# Substitutions in a three-helix minibinder against a NADAR domain-containing protein from *Grimontia*

## Sequences and site

The target is a NADAR domain-containing protein from *Grimontia*; the sequence shown may be one domain of it. The binder is a 66-residue minibinder.

Target sequence: MSVNEIRFYEPDESYGFLSNFFPASIVIDGEYWSSTEHAYHAQKFADVALQQKILSAKTPCDAFKLSRELEAHVRKDWALVRYDIMHFVVMEKFLQHPNLRQRLIETAPAILIENSPCDSYWGAGENNKGENKMGLILMSVRAQFILLNSENVPTK

Starting binder sequence: DEELEEAAEEAIEYYREVKKKGPSRRELQRLLSFAAAIYPFYLSIKDEEHKELFKEAVKFLRERLL

Backbone model:
């Protein structure tokens, strides 16, 4: 009961399994993705050849860097869809990895915070005033599995 | 509350739509999002048919996602 917040960032730390850089592979539409980071950045591009370049990146860091190098080719509506795309790939990660799903459920009721010093949209940002959209997604996904794991939806 | 009943009705309408056509994984996840948003207030839904359809939708999701 003493843990009100869980802050995560580096994939090799205790709560690193919450990070997009964590090496949890996922299958989406028959395609194998090494991490949610790979899957997320690939969705920036309508061009299948560019998606395949992201897929082939050796690390999540390489996938991120490559997506930045290809910035001119990012779909024009990216700002409108990126939250929902991140939610989808993160949900797939925990759908396809039951051991990580259980660990996520066990974080309840703690507030989950991506402790990124630089990213104020996905994380807490430099001054801890960021939007923490990644934490919001993880808590949403956690709530969804709590619902799915209930054996009986109560009638009263 | 009127907003809860409207949300429940919208979610049920979506459930019927996706059930009829054999949903994609994105559609299943969207339905689950609706269900999870309603779930904390589920017992406050006055329409008993809506409560039964909510239970049915959760079972439908469990069978296809898990």
């Amino acid at each position: 009961m003493s843990v009100n917040e869980i802050r995560f960032y580096e994939p090799d730390e205790s709560y690193g399994f919450l990070s997009n850089f964590f090496p949890a592979s996922i299958v989406i539409d028959g395609e194998y993705w090494s991490s949610t980071e790979h899957a997320y950045h690939a969705q920036k591009f309508a061009d299948v050849a560019l998606q395949q370049k992201i897929l082939s990146a050796k690390t999540p860091c390489d996938a991120f860097k490559l997506s930045r190098e290809l910035e001119a080719h990012v779909r024009k509506d990216w700002a409108l869809v990126r939250y929902d795309i991140m939610h989808f790939v993160v949900m797939e990660k925990f759908l396809q990895h039951p051991n990580l799903r259980q660990r996520l459920i066990e974080t309840a009721p703690a507030i989950l915070i991506e402790n990124s010093p630089c990213d104020s949209y996905w994380g807490a940002g430099e001054n801890n005033k960021g939007e923490n959209k990644m934490g919001l997604i993880l808590m949403s996904v956690r709530a969804q599995f709590i619902l799915l794991n209930s054996e009986n939806v109560p009638t009263k | 509350d009127e907003e809860l009943e409207e949300a429940a009705e919208e979610a049920i309408e979506y459930y019927r739509e996706v059930k009829k056509k054999g949903p994609s994984r994105r559609e299943l996840q969207r339905l689950l999002s609706f269900a999870a948003a309603i779930y904390p207030f589920y017992l406050s839904i006055k329409d008993e048919e809506h409560k039964e359809l909510f239970k049915e939708a959760v079972k439908f999701l469990r069978e296809r996602l898990l």

Every structure and every binding outcome below is computed from models of the two proteins together; none is measured.

The site combines two target helices and a loop. One helix presents Phe88, Met91, Glu92 and Leu95, a greasy strip with one acidic residue. The other presents Gln144, Phe145, Leu147 and Leu148. The loop runs through Val153, Pro154, Thr155 and Lys156. The starting binder covers this surface with its second and third helices, the loop between them and its C-terminal end. Each candidate is compared with the parent, the best design so far.

## Arg25→Val, Tyr42→Arg, Leu65→Val

In the parent, binder Arg25 forms a salt bridge with target Glu92. Tyr42 packs on target Val153 and Pro154 and hydrogen-bonds to the backbone of Pro154, while Leu65 packs on target Leu95. Following these substitutions, the complex with the target is predicted to be far less stable, and the parent stays. Val25 and Arg42 make no lasting target contact; Val65 shifts to Leu148. The likely cause is the combined loss of a charge pair and an aromatic contact.

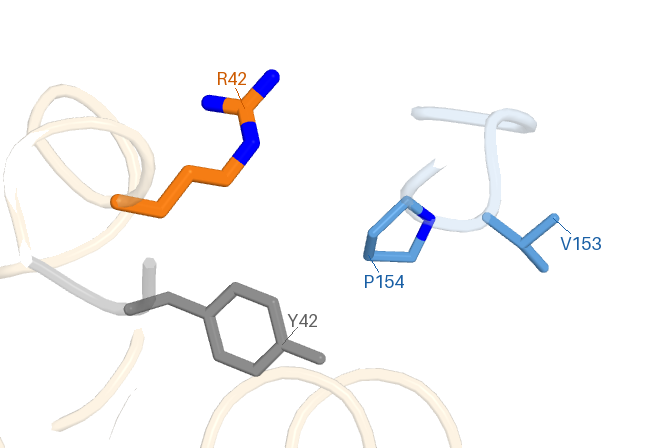
Close-up of Tyr42→Arg near target Val153 and Pro154, with the old side chain in gray, the new one in orange and target residues in blue. Here and below, any dashes link polar atoms that lie close in one sampled model; the description keeps to bonds found in a majority of the models.

## Gln29→Arg, Leu32→Thr, Ala36→Leu, Phe54→Ile

Binder Gln29 packs on target Phe88 and Met91 and hydrogen-bonds to Glu92. Leu32 packs on Gln144 and Leu148, Ala36 on Gln144, and Phe54 on Val153. Introducing the four substitutions into the binder is predicted to decrease its affinity for the target sharply, so the parent is kept. The model gives no reliable placement, so new contacts cannot be read. Thr32 may contribute by putting a polar group where a hydrophobic one packed.

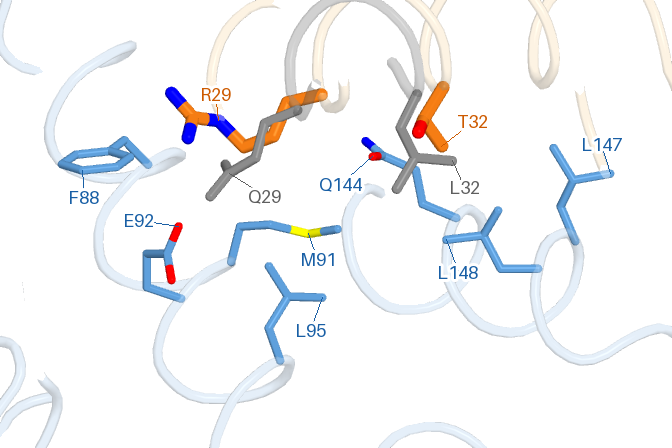
Close-up of Gln29→Arg and Leu32→Thr, with target Phe88, Met91, Glu92, Gln144 and Leu148 among the residues drawn.

## Arg25→Met, Leu61→Met, Leu66→Trp

Arg25 pairs with target Glu92, Leu61 only grazes Leu148, and Leu66 packs on Phe145 and Leu148. Arg25→Met, Leu61→Met and Leu66→Trp / the target: strongly unfavorable, by prediction. The parent is unchanged. Met25 turns to Phe88, and Trp66 spreads over Arg101, Phe145, Leu148 and Asn149, while binder Ser33 loses its hydrogen bond to Gln144. The broader Trp contact evidently does not compensate; the missing charge opposite Glu92 is a plausible reason.

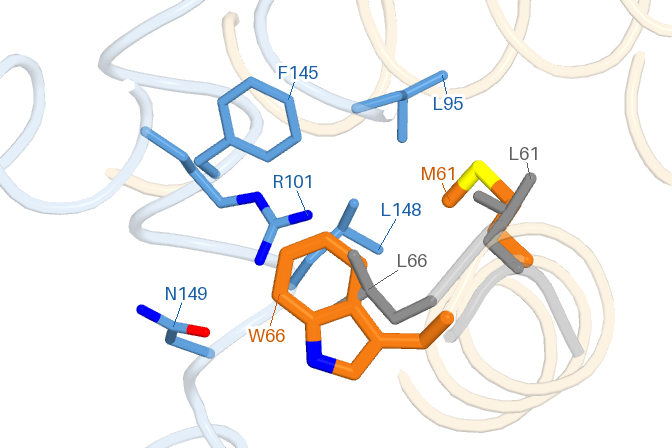
Close-up of Leu66→Trp and Leu61→Met, with target Arg101, Phe145, Leu148 and Asn149 among the residues drawn.

## Arg25→Lys, Leu43→Gln, Arg62→Gln

Arg25 again starts in its salt bridge with target Glu92. Leu43 packs on Lys156, and Arg62 hydrogen-bonds to the backbone of Leu148 and Ser150. Versus the parent, this triple variant is predicted to bind far worse, and it is not adopted. Yet Lys25 keeps the salt bridge, Gln62 keeps both hydrogen bonds, and Gln43 gains one to the backbone of Pro154. Ser33 and Tyr42 lose theirs, and Lys55 leaves Thr155. These changes do not clearly account for so large a drop.

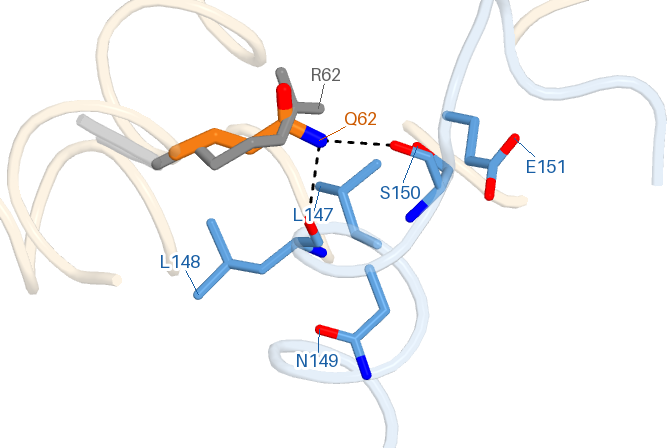
Close-up of Arg62→Gln beside target Leu148, Asn149 and Ser150, among other residues drawn.

## Arg25→Lys, Tyr42→Asp, Val58→Ile, Leu65→Ile

The residues replaced are Arg25, paired with target Glu92; Tyr42, on Val153 and Pro154; Val58, on Leu147 and Val153; and Leu65, on Leu95. Against the target, the substitutions make for a worse binder, according to the prediction, and the parent remains. Lys25 holds Glu92, Ile58 keeps only Leu147, and Ile65 moves to Leu148. Asp42 makes no lasting contact, and Phe54 and Lys55 also leave Val153. An acidic side chain probably suits this hydrophobic loop contact poorly.

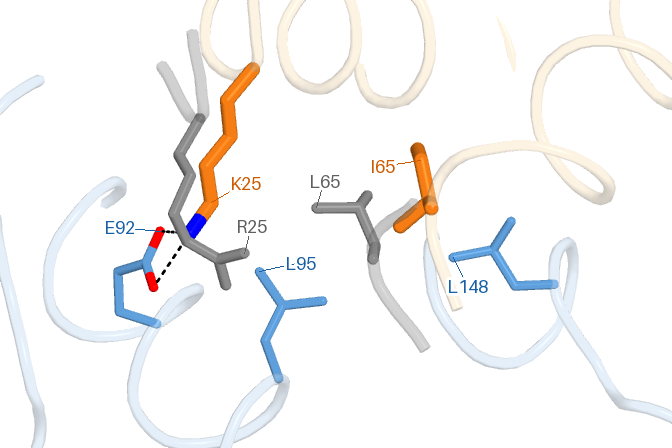
Close-up of Arg25→Lys and Leu65→Ile, with target Glu92, Leu95 and Leu148.

## Gln29→Val, Leu32→Gln, Tyr39→Lys, Lys55→Ser

Gln29 touches target Phe88, Met91 and Glu92; Leu32 touches Gln144 and Leu148; Tyr39 packs on Leu147 and Pro154; Lys55 packs on Val153 and Thr155. This variant of the binder is predicted to bind the target far less tightly than the parent, which carries on unchanged. Its modeled placement is too uncertain to supply contacts. Polar Gln32 and charged Lys39, both replacing residues that pack on leucines, may be part of the problem.

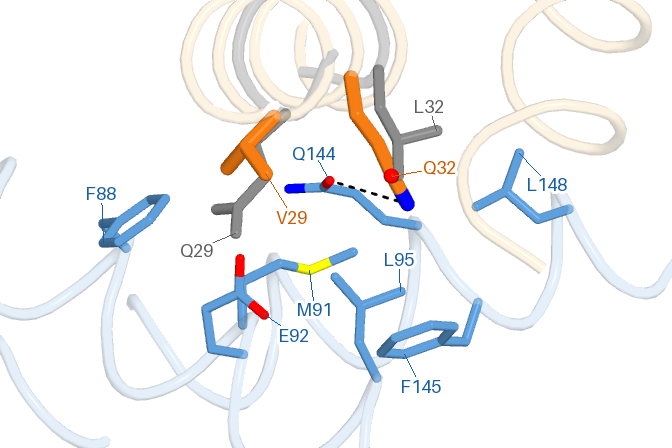
Close-up of Gln29→Val and Leu32→Gln, with target Phe88, Met91, Glu92, Gln144 and Leu148 among the residues drawn.

## Arg25→Gln, Ala36→Ser, Arg62→Asn

Arg25 is the partner of target Glu92, Ala36 packs on Gln144, and Arg62 hydrogen-bonds to the backbone of Leu148 and Ser150. Following these substitutions, the complex with the target is predicted to be much less stable; the parent stands. No trustworthy pose emerges, so the fate of each contact is unknown. The variant removes two positive charges, and losing the one opposite Glu92 may matter.

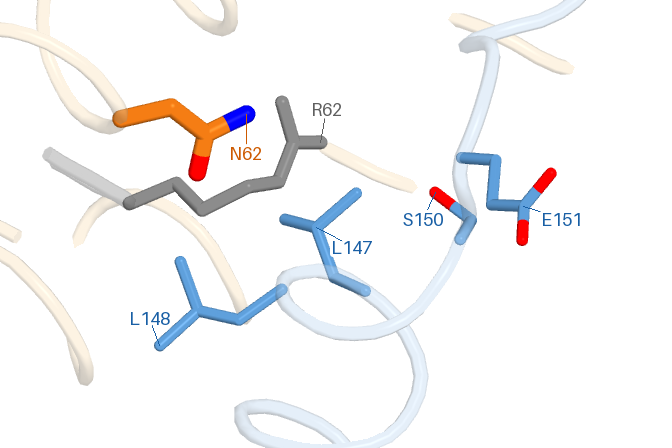
Close-up of Arg62→Asn, laid onto the earlier design's pose, near target Leu147, Leu148, Ser150 and Glu151.

## Ser33→Asp, Leu43→Met, Phe54→Arg, Leu61→Gly

Ser33 hydrogen-bonds to target Gln144, Leu43 packs on Lys156, Phe54 packs on Val153, and Leu61 lies at the edge of Leu148. Introducing these substitutions into the binder is predicted to lower its affinity for the target greatly, leaving the parent in place. The binding pose is again unresolved. One possible factor is Arg54, which sets a charge where an aromatic ring met a valine.

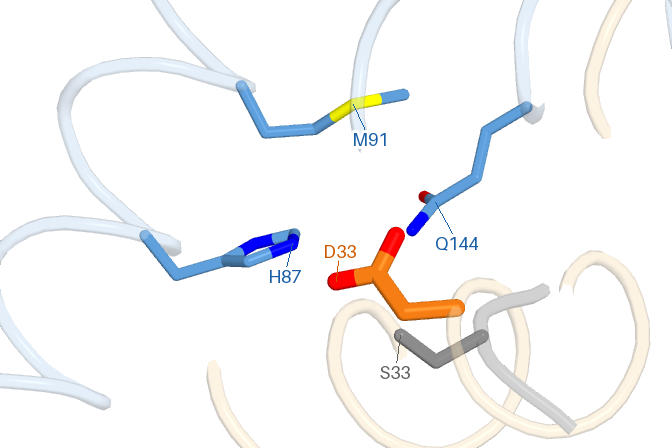
Close-up of Ser33→Asp, laid onto the earlier design's pose, near target His87, Met91 and Gln144.

## Leu43→His, Val58→Met, Arg62→Trp, Leu66→Gln

Leu43 packs on target Lys156, Val58 on Leu147 and Val153, and Leu66 on Phe145 and Leu148; Arg62 hydrogen-bonds to the backbone of Leu148 and Ser150. Leu43→His, Val58→Met, Arg62→Trp and Leu66→Gln / the target: strongly unfavorable in the prediction. The parent is retained. Met58 reaches Leu147, Leu148 and Glu151, and Trp62 packs on Leu148 and Asn152, but His43 finds no stable partner and Gln66 little more than the edge of Arg101. Polar Gln66 is likely a poor substitute for leucine against Phe145 and Leu148.

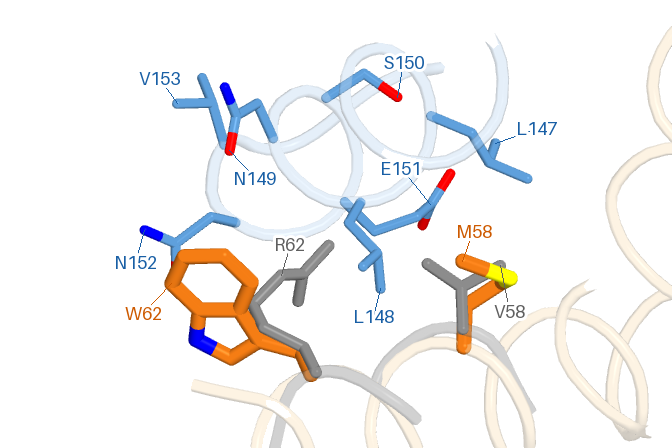
Close-up of Val58→Met and Arg62→Trp, with target Leu147, Leu148, Glu151 and Asn152 among the residues drawn.

## Gln29→His, Tyr39→Phe, Val58→Trp

Gln29 contacts target Phe88, Met91 and Glu92, Tyr39 packs on Leu147 and Pro154, and Val58 on Leu147 and Val153. Versus the parent, this variant is predicted to bind about equally well, so the parent is not replaced. His29 keeps all three partners, including the hydrogen bond to Glu92. Phe39 packs on Leu147 and Val153, Trp58 on Leu147 and Leu148. Several hydrogen bonds and packing contacts elsewhere disappear. His, both aromatic and polar, plausibly fills Gln29's dual role.

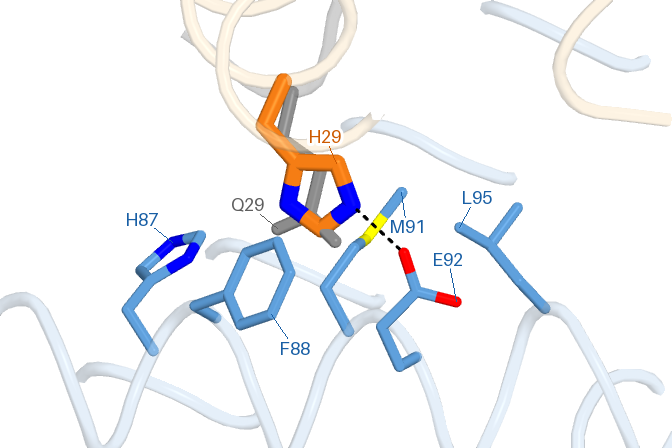
Close-up of Gln29→His, with target Phe88, Met91 and Glu92 among the residues drawn.

## Ser33→Arg, Tyr39→Ala, Leu43→Pro

Ser33 hydrogen-bonds to target Gln144, Tyr39 packs on Leu147 and Pro154, and Leu43 packs on Lys156. Against the target, these substitutions make for a better binder, the prediction indicates, and all three carry forward in a new parent. Arg33 forms a salt bridge with Asp84 and packs on His87. Ala39 keeps Leu147 alone, and Pro43 sits lightly against Pro154 and Lys156. The new opposite-charge pair is a likely contributor, though the three changes are not separated.

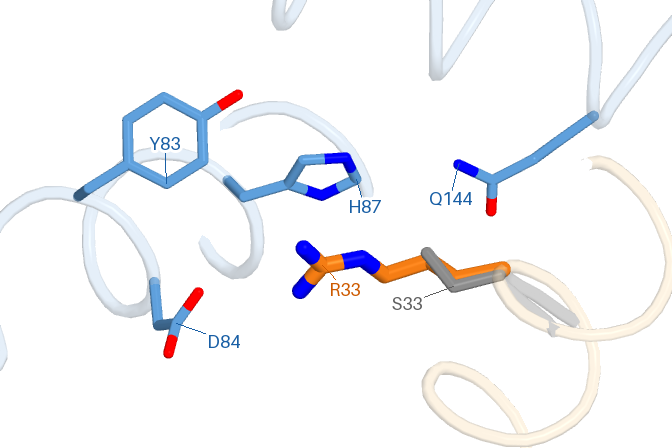
Close-up of Ser33→Arg, with target Tyr83, Asp84, His87 and Gln144.

## Arg26→Ile, Gln29→Asp, Lys51→Asn, Lys55→Arg

In the new parent, Arg26 packs on target Phe88, Gln29 on Phe88 and Met91 with a hydrogen bond to Glu92, and Lys55 on Val153; Lys51 has no steady contact. This variant of the binder is predicted to bind the target far less tightly than the parent, which stays. Arg55 keeps Val153, but Ile26 loses Phe88 and Asp29 barely reaches it. Asp29 probably also suffers from like-charge repulsion near Glu92.

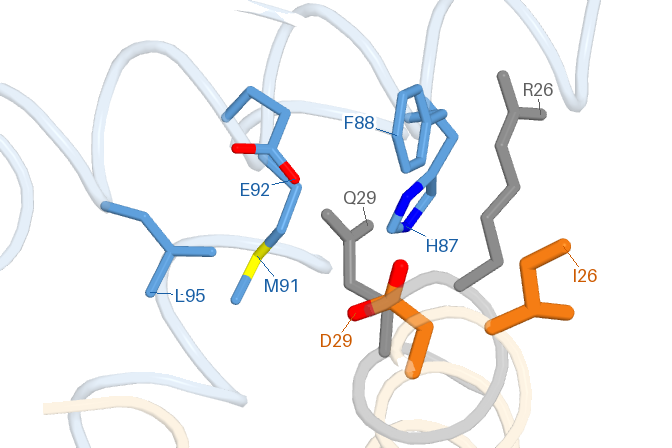
Close-up of Gln29→Asp and Arg26→Ile, with target Phe88, Met91 and Glu92 among the residues drawn.

## Arg33→Gly, Phe54→Tyr, Leu61→Asn

Arg33 holds target Asp84 and His87, Phe54 packs on Val153, and Leu61 skims Leu148. Following these substitutions, the complex with the target is predicted to be less stable, and the parent remains. Gly33 retains only a faint touch on Gln144, Tyr54 drifts to the edge of Leu147, and Asn61 still skims Leu148. Glycine has no side chain with which to replace the salt bridge, a reasonable explanation for part of the loss.

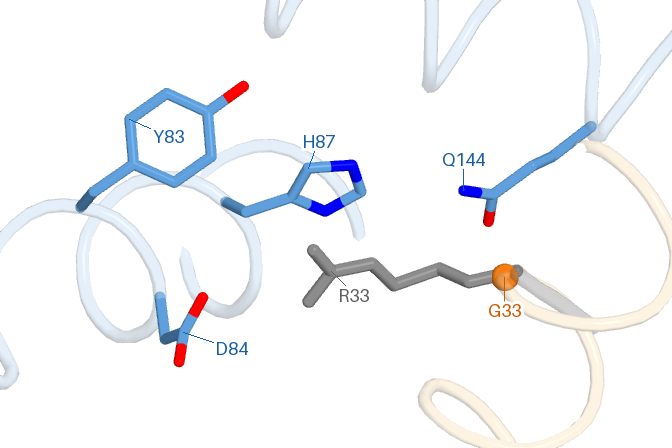
Close-up of Arg33→Gly, with target Tyr83, Asp84, His87 and Gln144.

## Leu32→Val, Asp47→Asn, Phe54→Tyr

Leu32 packs on target Gln144 and Leu148 and Phe54 on Val153, while Asp47 has no steady contact. Introducing these substitutions into the binder is predicted to leave its affinity for the target about unchanged; the parent is kept. Val32 and Tyr54 preserve the old contacts, Arg33 adds packing on Gln144, and Ala39 lets go of Leu147. Retained hydrophobic and aromatic character probably explains the small effect.

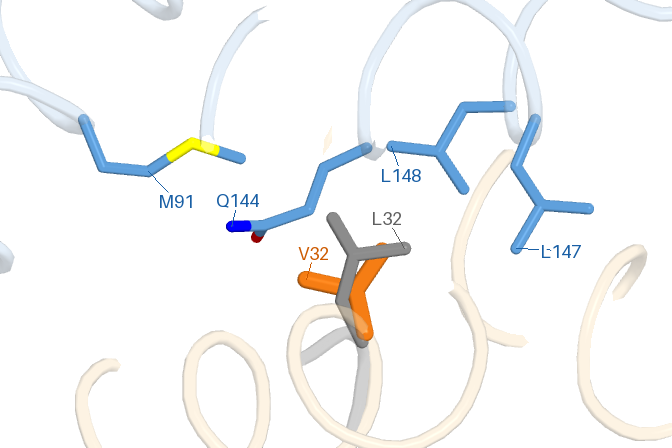
Close-up of Leu32→Val, with target Met91, Gln144, Leu147 and Leu148.

## Arg25→Asn, Arg62→Ile, Leu65→Ile

Arg25 packs on target Glu92 and forms a salt bridge with it. Arg62 hydrogen-bonds to the backbone of Leu148 and Ser150 and packs on Leu148, and Leu65 packs on Leu95. Arg25→Asn, Arg62→Ile and Leu65→Ile / the target: strongly unfavorable, as modeled. The parent does not change. No dependable pose is available. Ile62 cannot hydrogen-bond through its side chain, which may be one cause.

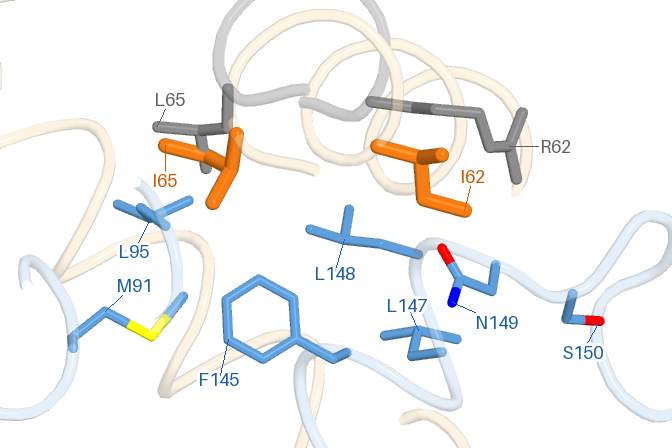
Close-up of Arg62→Ile and Leu65→Ile, laid onto the earlier design's pose, with target Leu95, Leu148 and Ser150 among the residues drawn.

## Arg26→Lys, Ala35→Ser, Pro43→Tyr, Arg62→Tyr

Arg26 packs on target Phe88, Ala35 lies near Leu147, Pro43 lightly meets Pro154 and Lys156, and Arg62 binds the backbone of Leu148 and Ser150. Versus the parent, this variant is predicted to bind far worse, and the parent holds. Its pose is unresolved, so contacts cannot identify the cause. Tyr62 lacks arginine's positive charge, which may contribute.

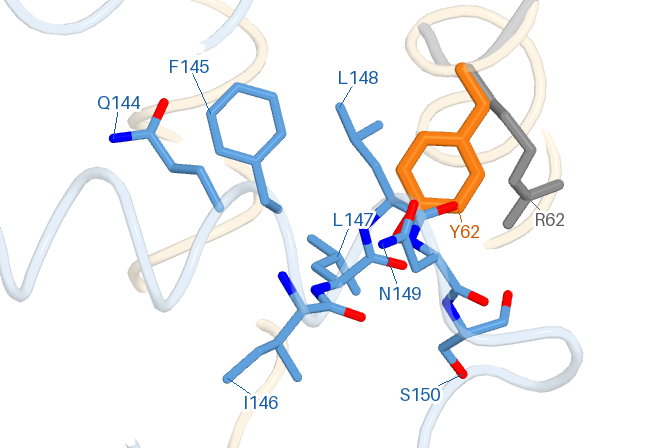
Close-up of Arg62→Tyr, laid onto the earlier design's pose, with target Leu148, Asn149 and Ser150 among the residues drawn.

## Leu32→Val, Phe34→Met, Ser44→Gly, Asp47→Asn

Leu32 packs on target Gln144 and Leu148; Phe34, Ser44 and Asp47 have no steady target contact. Against the target, the four substitutions make for a better binder, by prediction, and all become part of the new parent. Val32 keeps both partners, and the other three still touch nothing steadily. Elsewhere, Gln29 gains a hydrogen bond to the backbone of Phe88, and Leu65 adds packing on Leu148. Those gains may help, but the contacts do not show which substitution matters.

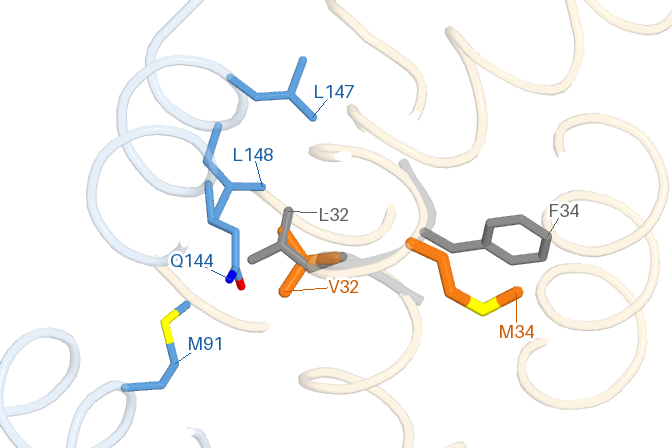
Close-up of Leu32→Val and Phe34→Met, with target Met91, Gln144, Leu147 and Leu148.

## Arg26→Pro, Lys55→Leu, Leu61→Ile, Leu65→Asp

Arg26 now forms a salt bridge with target Asp29 and packs on Phe88. Lys55 packs on Val153, Leu61 brushes Leu148, and Leu65 packs on Leu95 and Leu148. This variant of the binder is predicted to bind the target far less tightly than the parent, which is retained. Leu55 and Ile61 keep their partners, but Pro26 and Asp65 make no steady contact, and Gln29 loses its ties to Phe88. Proline fits poorly within a helix and carries no charge for Asp29, a likely part of the loss.

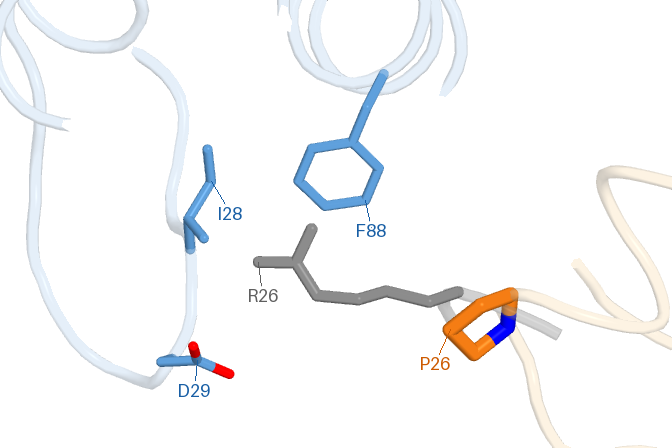
Close-up of Arg26→Pro, with target Ile28, Asp29 and Phe88.

## Final design

The best design overall is the last parent. It carries Leu32→Val, Ser33→Arg, Phe34→Met, Tyr39→Ala, Leu43→Pro, Ser44→Gly and Asp47→Asn, and is predicted to bind better than the start.

Final binder sequence: DEELEEAAEEAIEYYREVKKKGPSRRELQRLVRMAAAIAPFYPGIKNEEHKELFKEAVKFLRERLL

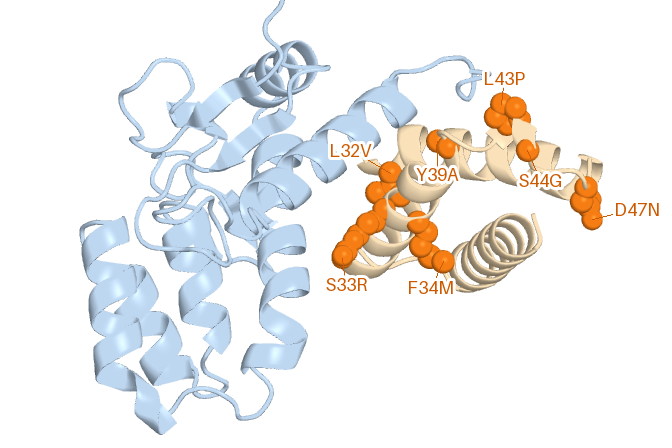
The whole final complex, with the target in pale blue, the binder in pale orange and the side chains that differ from the start as orange spheres.

## What this target wants from a binder

The predictions favor positive charge along the outer side of the second binder helix. Arg25 faces target Glu92, Arg26 faces Asp29 and Phe88, and Arg33 faces Asp84 and His87. Lys25 keeps its salt bridge but appears only in weaker candidates, so arginine is the safer choice. Position 29 favors a side chain that both packs and hydrogen-bonds: Gln serves, His appears tolerated, and Asp looks unsuitable beside Glu92.

Toward Gln144, Leu147 and Leu148, position 32 favors a hydrophobic residue, Leu or Val, over Thr or Gln. Position 36 favors small Ala, and position 39 accepts Ala or an aromatic residue, whereas Lys39 appears only in a much weaker candidate. Near Val153 and Pro154, Tyr42 is preferable to a charged residue, and an aromatic residue suits position 54. Pro43 belongs to the improved design, but its own effect is not isolated.

On the third helix, Arg62 is worth keeping for its hydrogen bonds to the backbone of Leu148 and Ser150: every replacement tried coincides with a large predicted loss. Leu65 and Leu66 supply greasy contact with Leu95, Phe145 and Leu148, and polar or acidic replacements there are best avoided. Because substitutions were tested in groups, these are preferences to test singly, not settled rules.